# Helix Packing and Charge in a Minibinder for a YdhG-like Domain

## The target and its site

The target is a YdhG-like domain-containing protein from Octadecabacter, and the sequence used here may be one domain of a longer chain.

Target sequence: MDETVKSTIIETVVARAKDLRPSIHIGSKYGGTIFVTDPEFPDSVSLVGGVYGYKDYVSVEFSKGAGFDDPNGLLAGKGKARRHVKLHSLGDIDAMNVAGFLSQAFA

The site is a mixed surface. Tyrosines Y30, Y52, Y54 and Y57 give it broad aromatic patches, glycines G31 and G53 leave backbone exposed between them, and K29, K55, K78, R82 and K86 make much of the rim basic. The acidic residues D43 and E61 are the exceptions.

The binder is a 90-residue minibinder, which meets this surface mainly through its helices 2 and 3.

Starting design: MSIEEKIKKSNEKKLKELEKVLKEAIEKTDDDDQAKKILKEMLDEAKSLRKKGKIDDIEVSDLIEDVLDFFDVTKDDKGVKLVEKIKKIN

Modelled complex:
Amino acid sequence: MDETVKSTIIETVVARAKDLRPSIHIGSKYGGTIFVTDPEFPDSVSLVGGVYGYKDYVSVEFSKGAGFDDPNGLLAGKGKARRHVKLHSLGDIDAMNVAGFLSQAFA
Amino acid sequence: MSIEEKIKKSNEKKLKELEKVLKEAIEKTDDDDQAKKILKEMLDEAKSLRKKGKIDDIEVSDLIEDVLDFFDVTKDDKGVKLVEKIKKIN
């Protein structure tokens, strides 16, 4: 994936997260951007999602995504609670319902 | 041995096995792949948790799930199977 496109996807996702919850804390973990509801609490409680730039896609990950309303089956993942979507283009931000899942992560 | 000592030894063993899995994955990952940076940070976290005087069950469980999710995202079925085996260590 072109590095400029990847950076634009990441920046767009972060901007939408801030629009959905202006109080969300933005941190760093594993070379990616994480969304933290309250940095005074452990990650097990307050880390609700993250954005990670891989070689060929951007992964948006949701700590409790297994409990989300996902009628179109867009979320992937085999873990107990964690789910993700993969973005291969700017158009995938909307196509993979990123804002809808972020809204549920921040609820 | 007390229940607390058994849990601590189990978590230490889980972390040691997780470090081995992560080291092998790092070796096989291209240097220009962002995945290698993620793997290195997870390895560093495993080492840090193991060096703590008190190893928290929640922190160990969370790291194991982070590694499992990484292998799931990157479609590494062998990695998924190895981590699932680590979760079952007593």
């Amino acid at each position: 994936m072109d590095e400029t496109v990847k950076s634009t996807i990441i920046e767009t996702v972060v901007a939408r997260a801030k629009d959905l919850r202006p109080s969300i804390h933005i941190g760093s973990k594993y070379g990616g951007t994480i969304f933290v509801t309250d940095p005074e609490f452990p990650d097990s409680v307050s880390l609700v999602g993250g954005v990670y730039g891989y070689k060929d896609y951007v992964s948006v990950e949701f700590s409790k995504g297994a409990g989300f309303d996902d009628p179109n089956g867009l979320l992937a993942g085999k873990g107990k609670a964690r789910r993700h979507v993969k973005l291969h283009s700017l158009g995938d931000i909307d196509a993979m319902n990123v804002a809808g899942f972020l809204s549920q992560a921040f609820a | 041995m007390s229940i607390e000592e058994k849990i601590k030894k189990s978590n230490e063993k889980k972390l040691k096995e997780l470090e081995k899995v992560l080291k092998e994955a790092i070796e096989k990952t291209d240097d220009d792949d962002q995945a290698k940076k993620i793997l290195k940070e997870m390895l560093d976290e495993a080492k840090s948790l193991r060096k703590k005087g008190k190893i928290d069950d929640i922190e160990v469980s969370d790291l194991i799930e982070d590694v499992l999710d990484f292998f799931d995202v990157t479609k590494d079925d062998k990695g998924v199977k190895l981590v699932e085996k680590i979760k079952k260590i007593n």

Structures and outcomes alike are computed, not measured; the effects described are plausible predictions of a structural model that no experiment has verified. Each mutant is compared with the baseline, the best design so far, which at first is the starting design.

## Helix 2 over G53, and the helix 3 contacts

The first mutant carries Q to S at position 34 and K to D at position 81. In the baseline, Q34 on helix 2 packs against the target's G53, while K81 on helix 4 has no steady contact with the target. The predicted change in binding is an increase, of plain size, and both edits enter the baseline. S34 now forms a side-chain hydrogen bond to the backbone of G53, and D81 still touches nothing steadily. The short polar serine probably suits the exposed glycine backbone, but the two edits arrive together and their shares cannot be separated.

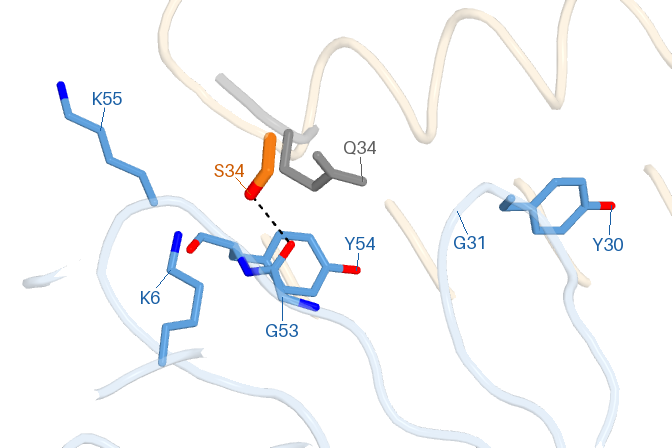
Close-up of Q to S at position 34, with the old side chain gray, the new one orange and the target's residues blue, including Y30, G53, Y54 and K55. Here and below, any dashes link polar atoms that lie close in one sampled model; the text goes by what most predictions agree on, which may be fewer bonds.

The next mutant combines E to Y at position 41 with V to S at position 73. The side chain of E41, on helix 2, hydrogen-bonds to the backbone of the target's Y30 and G31 and also packs on Y30. V73, on helix 3, packs on Y54, Y57 and H84, and its backbone bonds to K86. If this pair is introduced into the binder, binding to the target is predicted to weaken greatly, so the baseline stands. The model settles on no reliable placement for the mutant, and new contacts cannot be read. Serine is smaller and more polar than valine, which may leave the aromatic patch poorly covered, though either edit could be responsible.

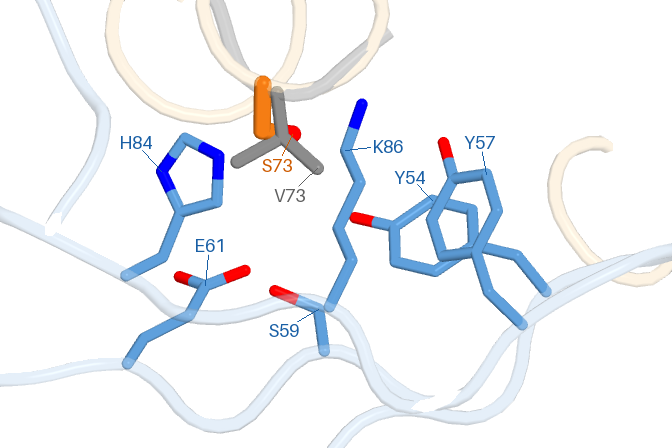
Close-up of V to S at position 73, laid onto the earlier design's pose, with the target's Y54, Y57, H84 and K86.

A single edit follows, E to A at position 65 on helix 3, where the glutamate makes only slight contact with the target's R82. Bearing this substitution, the binder is predicted to bind the target much less strongly, and the edit is dropped. The mutant's pose is uncertain. Loss of a negative charge near R82 may contribute, but so slight a contact does not explain so large an effect.

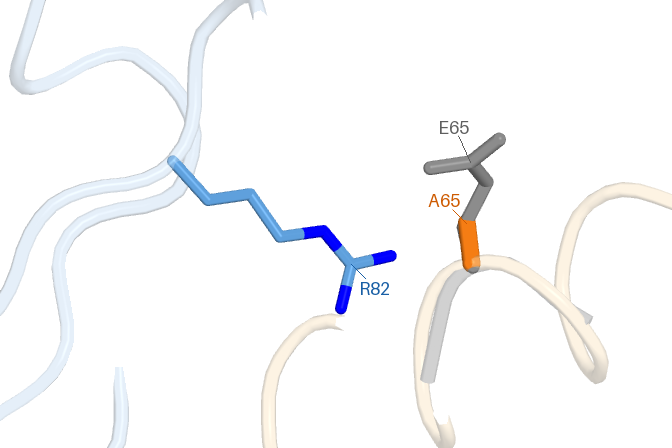
Close-up of E to A at position 65, laid onto the earlier design's pose, with the target's R82.

Two residues that share Y54 change in the next mutant: A to I at position 35 on helix 2, and F to E at position 70 on helix 3. Both old side chains pack on that tyrosine. With the baseline as reference, the pair is predicted to lower affinity for the target by a large margin, and the baseline is unchanged. The model gives no dependable view of the new contacts. A charged glutamate is probably a poor substitute for phenylalanine against an aromatic ring; the bulkier isoleucine may also matter, and the pair does not tell them apart.

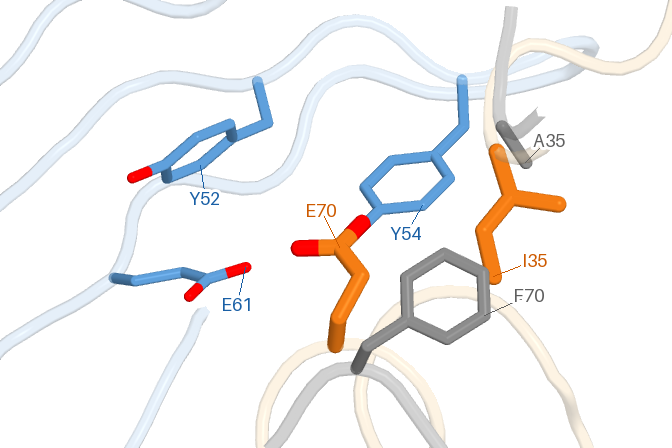
Close-up of F to E at position 70 and A to I at position 35, laid onto the earlier design's pose, with the target's Y52, Y54 and E61.

## The K55 loop and the tyrosine face

The next mutant has D to W at position 32 and E to R at position 41. D32, in the loop before helix 2, lies lightly against the target's K55; E41 has the backbone hydrogen bonds and Y30 packing already described. Scored against the baseline, the pair is a predicted loss, plain in size, and neither edit is kept. W32 finds no steady partner. R41 still packs on Y30 and G31, but without the hydrogen bonds, whose loss may account for part of the result. D31 gains a side-chain hydrogen bond to the backbone of K55, evidently without making up the difference.

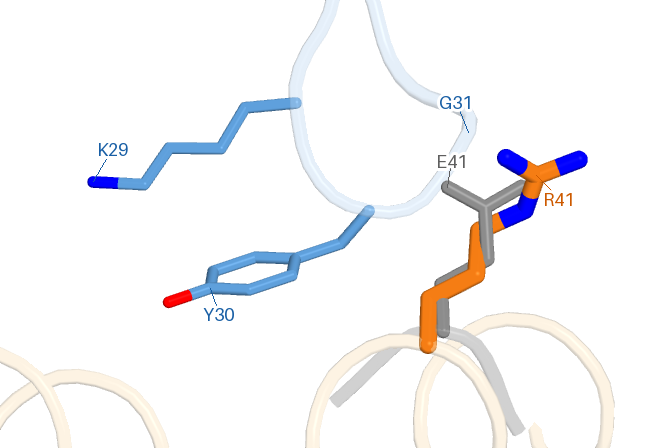
Close-up of E to R at position 41, with the target's K29, Y30 and G31.

K to Q at position 37 and T to V at position 74 come next. K37, on helix 2, only grazes the target's G31, whereas T74, on helix 3, packs on Y54. It is binding to the target that is assessed, and this mutant is predicted to bind much less strongly than the baseline, which therefore remains. Its pose is not trustworthy enough to show what replaces the old contacts. Valine is close to threonine in size but lacks its hydroxyl group, so lost polarity is one possible factor; the contacts themselves offer no clear explanation.

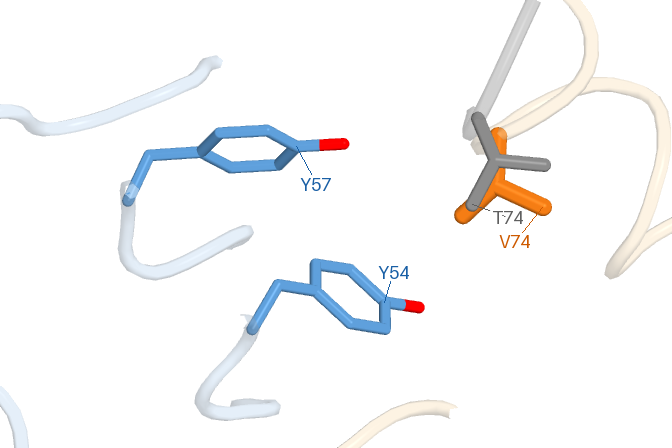
Close-up of T to V at position 74, with the target's Y54 and Y57.

D to E at position 33 stands alone in the following mutant. D33 opens helix 2 and packs on the target's K55. The predicted change in binding is an increase, again plain in size, and E33 joins the baseline. E33 itself has no steady contact. Instead, its neighbor D32 now packs on K55 and hydrogen-bonds to that residue's backbone, while S34 exchanges its bond to G53 for packing on Y54. The benefit therefore seems to come through the neighbors, not through the new side chain directly.

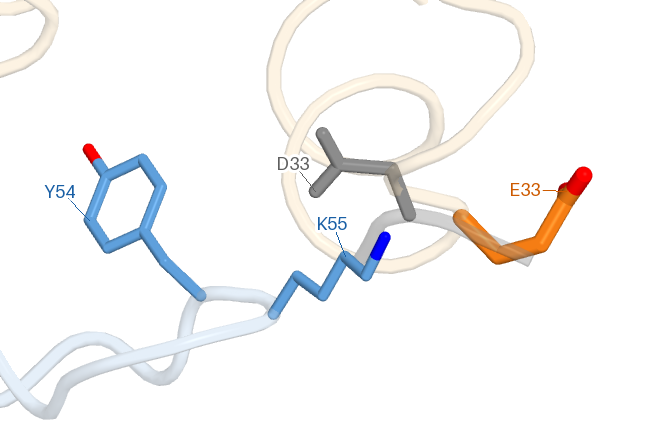
Close-up of D to E at position 33, with the target's Y54 and K55.

The next edit is I to L at position 38, in the middle of helix 2, where the isoleucine packs on the target's Y52 and Y54. If leucine is introduced here, binding is predicted to weaken greatly, and isoleucine stays. L38 packs on Y30 and Y54 but no longer on Y52, and S34 loses its packing on Y54. The two side chains are equal in size, so the difference probably lies in their branching.

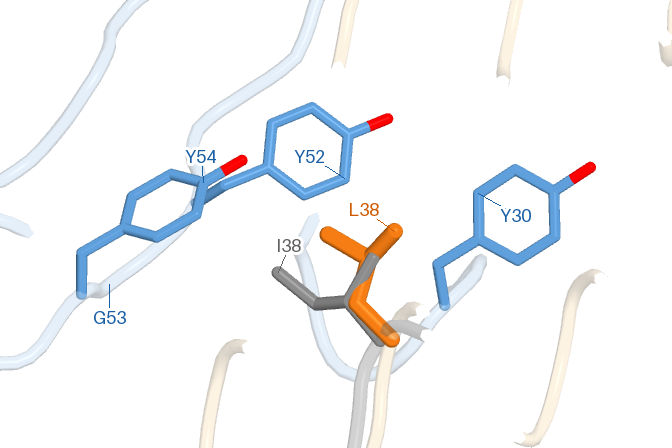
Close-up of I to L at position 38, with the target's Y30, Y52, G53 and Y54.

## From R82 to the G77 and K78 turn

E to A at position 65 returns in the next mutant, joined by F to L at position 70. E65 still has only its slight contact with R82, and F70 packs on Y54. Bearing both substitutions, the binder is predicted to bind the target far less strongly, and the baseline holds. No reliable pose emerges. Leucine is greasy but not aromatic, which may weaken the match to Y54; since E65A alone also gives a large predicted loss, the contribution of F70L remains open.

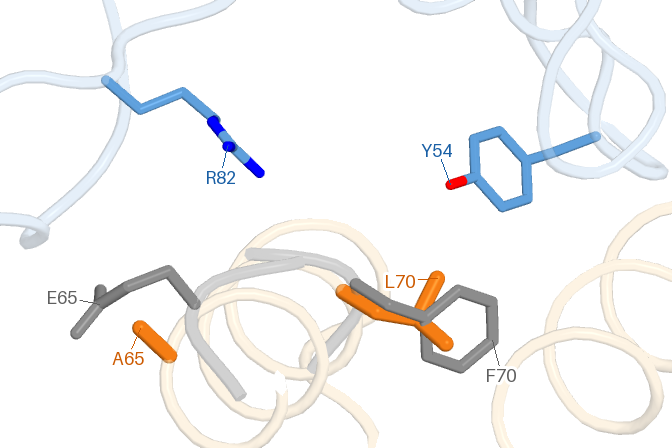
Close-up of F to L at position 70 and E to A at position 65, with the target's Y54 and R82.

The following mutant pairs M to F at position 42 with D to L at position 72. M42, on helix 2, packs on the target's Y30. D72, on helix 3, packs on G77 and uses its side chain to hydrogen-bond to the backbone of K78. With the baseline as reference, the pair is predicted to lower affinity strongly, and both edits are discarded. The new contacts are not modeled with confidence. Leucine cannot make the aspartate's side-chain hydrogen bond, a likely but unseparated part of the loss.

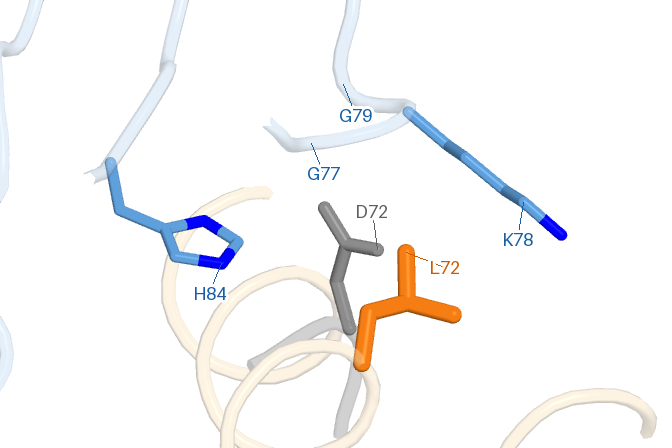
Close-up of D to L at position 72, with the target's G77, K78, G79 and H84.

## Acidic side chains beside S44 and K55

Two aspartates lengthen in the next mutant, D to E at position 32 and D to E at position 62. D32 packs on K55 and hydrogen-bonds to its backbone; D62, on helix 3, packs on the target's S44. Scored against the baseline, the pair is a large predicted loss, and the aspartates stay. Locally little seems wrong: E32 keeps its contacts, and E62 adds hydrogen bonds to S44. Elsewhere, however, S34 and F70 lose their packing on Y54, and I38 loses Y52. That lost aromatic packing fits the weaker prediction, although the contacts do not show why these edits cause it.

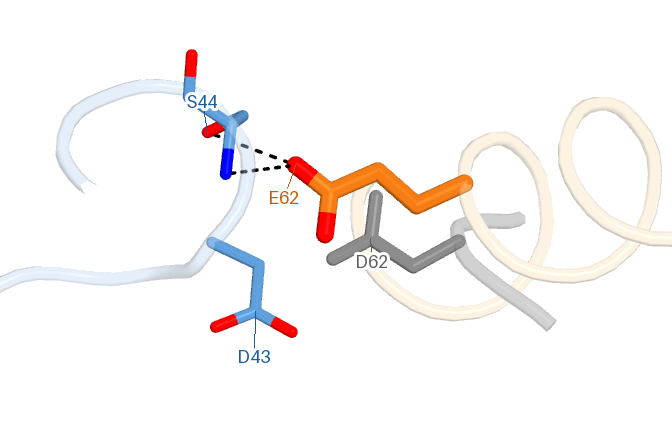
Close-up of D to E at position 62, with the target's D43 and S44.

D to E at position 62 appears again, now with I to V at position 38. The old residues pack on S44 and on Y52 with Y54, respectively. This mutant, assessed for binding to the target, is predicted to bind less strongly than the baseline, by a plain margin, and is not carried forward. E62 again gains hydrogen bonds to S44, but V38 reaches only Y30, and V73 and T74 both lose their packing on Y54. Valine's smaller size probably leaves the tyrosines less well covered, though E62 may share the blame.

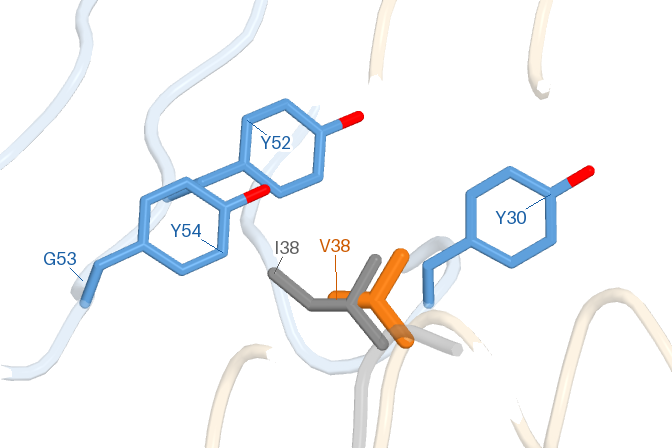
Close-up of I to V at position 38, with the target's Y30, Y52, G53 and Y54.

S to A at position 34 and D to P at position 72 form the next pair. S34 packs on Y54, and D72 keeps its packing on G77 and its bond to the backbone of K78. The predicted change in binding is a large decrease, so the baseline is retained. The mutant has no settled pose. Proline lacks the acidic group that makes the bond to K78 and is generally disruptive within a helix, a likely cause that the accompanying S34A keeps from being certain.

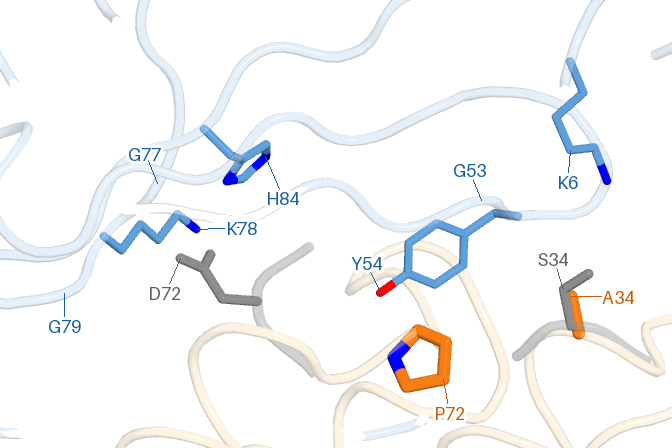
Close-up of D to P at position 72 and S to A at position 34, laid onto the earlier design's pose, with target residues including G53, Y54, G77 and K78.

Helix 2 changes twice in the next mutant, with A to S at position 35 and M to A at position 42. A35 packs on Y54 and M42 on Y30. If the pair is introduced, binding is predicted to weaken, plainly but not drastically, and neither edit is kept. S35 and A42 now only skim their tyrosines. D32 also loses its bond to the backbone of K55, and I38 its packing on Y52. The short alanine probably covers Y30 less well than methionine, but the serine may contribute too.

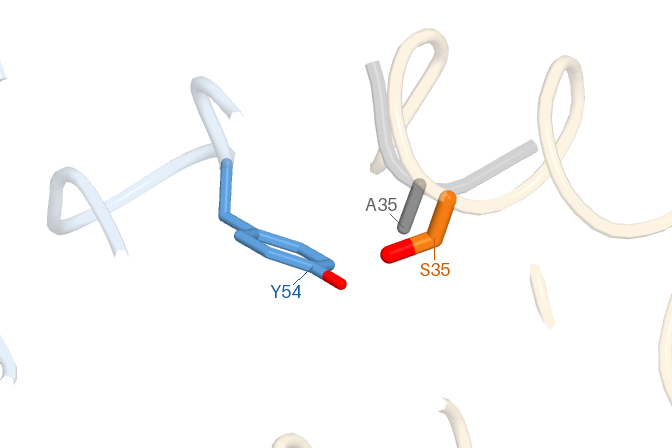
Close-up of A to S at position 35, with the target's Y54.

## Helix 3 between L47 and R82

The next mutant carries D to M at position 62 and D to T at position 69. D62 packs on S44; D69 packs on R82 but sits close to the target's E61, a residue of like charge. Bearing both substitutions, the binder is predicted to bind the target more strongly, by a plain margin, and the baseline takes them up. M62 packs on D43, S44 and L47, while T69 packs on E61 and R82 and hydrogen-bonds to R82. E65 gains a backbone hydrogen bond to R82, and D77 a salt bridge with K78. Wider greasy contact and relief of the repulsion at E61 are both plausible reasons, and the pair does not rank them.

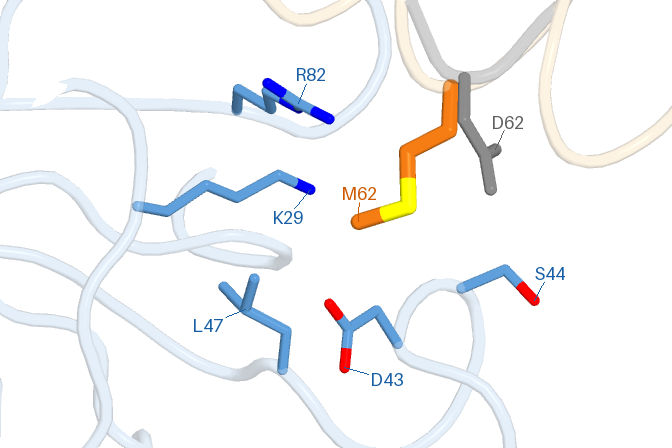
Close-up of D to M at position 62, with the target's K29, D43, S44, L47 and R82.

D to W at position 66 follows as a single edit. D66 forms salt bridges with the target's K29 and R82, hydrogen-bonds to Y30 and packs on it. With the baseline as reference, tryptophan is predicted to lower affinity, plainly, and aspartate remains. W66 packs on Y30, L47 and Y52, yet both salt bridges and the hydrogen bond are gone. Added aromatic surface probably does not repay the loss of a negative charge between two basic residues.

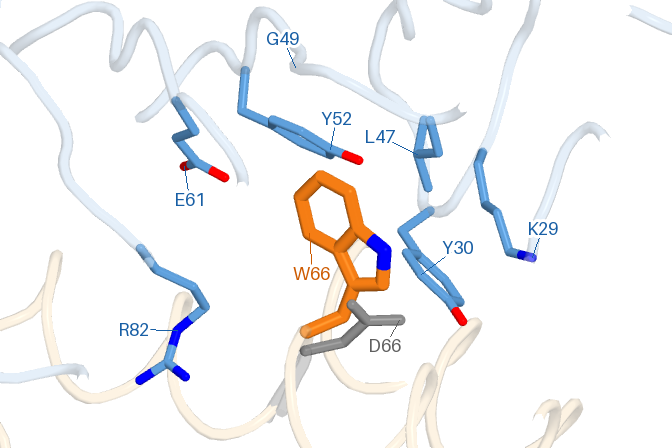
Close-up of D to W at position 66, with target residues including K29, Y30, L47, Y52 and R82.

The next mutant combines N to D at position 11 with E to A at position 65. N11, on helix 1, has no steady target contact, whereas E65 now has its backbone hydrogen bond to R82. Scored against the baseline, the pair is predicted to be neutral, and it is not carried forward. D11 still has no steady contact, and A65 only brushes R82. Position 65 may matter less now that T69 also bonds to R82, but the contacts do not settle the point.

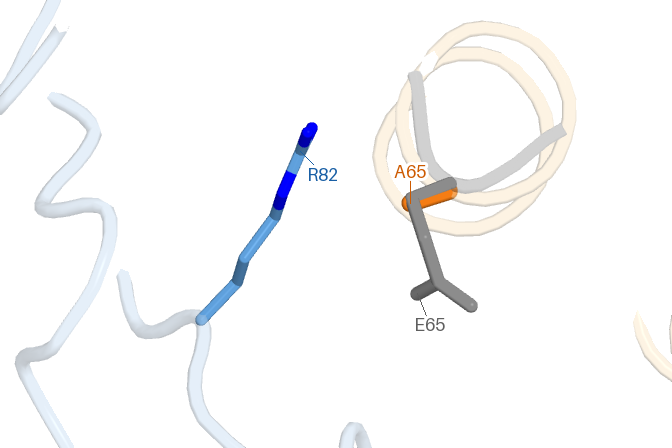
Close-up of E to A at position 65, with the target's R82.

## The complete interface

The overall best is the mutant that brought in M62 and T69, on top of S34, D81 and E33. It is predicted to bind far more strongly than the starting design, and its modeled interface is confident.

Final design: MSIEEKIKKSNEKKLKELEKVLKEAIEKTDDDESAKKILKEMLDEAKSLRKKGKIDDIEVSMLIEDVLTFFDVTKDDKGVDLVEKIKKIN

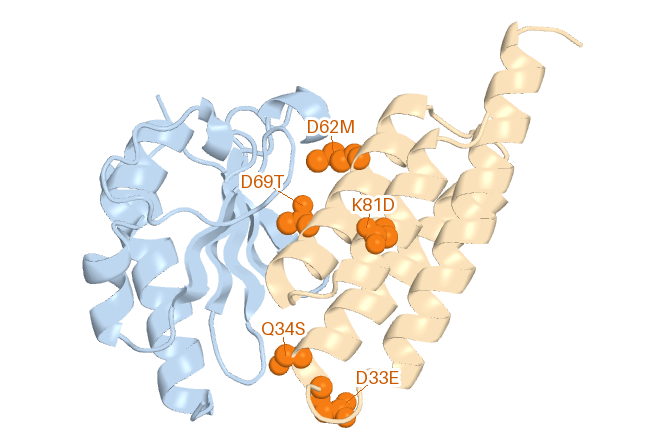
The whole final complex, with the target pale blue, the binder pale orange and the side chains that differ from the start shown as orange spheres.

## What this target wants from a binder

The predictions favor a close-fitting, largely greasy helix 2 over the tyrosines. Position 38 carries the clearest requirement: isoleucine is preferred to leucine, and probably to valine. Alanine at 35 and methionine at 42 also look well suited, though their replacements were only modeled alongside other edits. On helix 3, F70, V73 and T74 cover the same aromatic patch; every replacement there accompanies a loss, but always with a partner edit.

Around this core, the basic rim favors well-placed acids. D66, between K29 and R82, is the best supported, since its replacement was modeled alone. D72 at the K78 backbone and E41 at the backbone of Y30 and G31 appear to play similar roles, with less certainty. Near K55, glutamate at 33 is favored, apparently by letting D32 engage. Position 65 depends on its surroundings: losing its glutamate is costly in the earlier designs but nearly neutral, alongside N11D, in the final one.

Acid is not welcome everywhere. Beside S44 and L47 the predictions favor methionine at 62, and beside E61 they favor threonine at 69, though these two arrived together. What to avoid, then, is trading D66 for aromatic bulk, reshaping the side chain at 38, or counting a new hydrogen bond as a gain when packing on the tyrosines is lost elsewhere.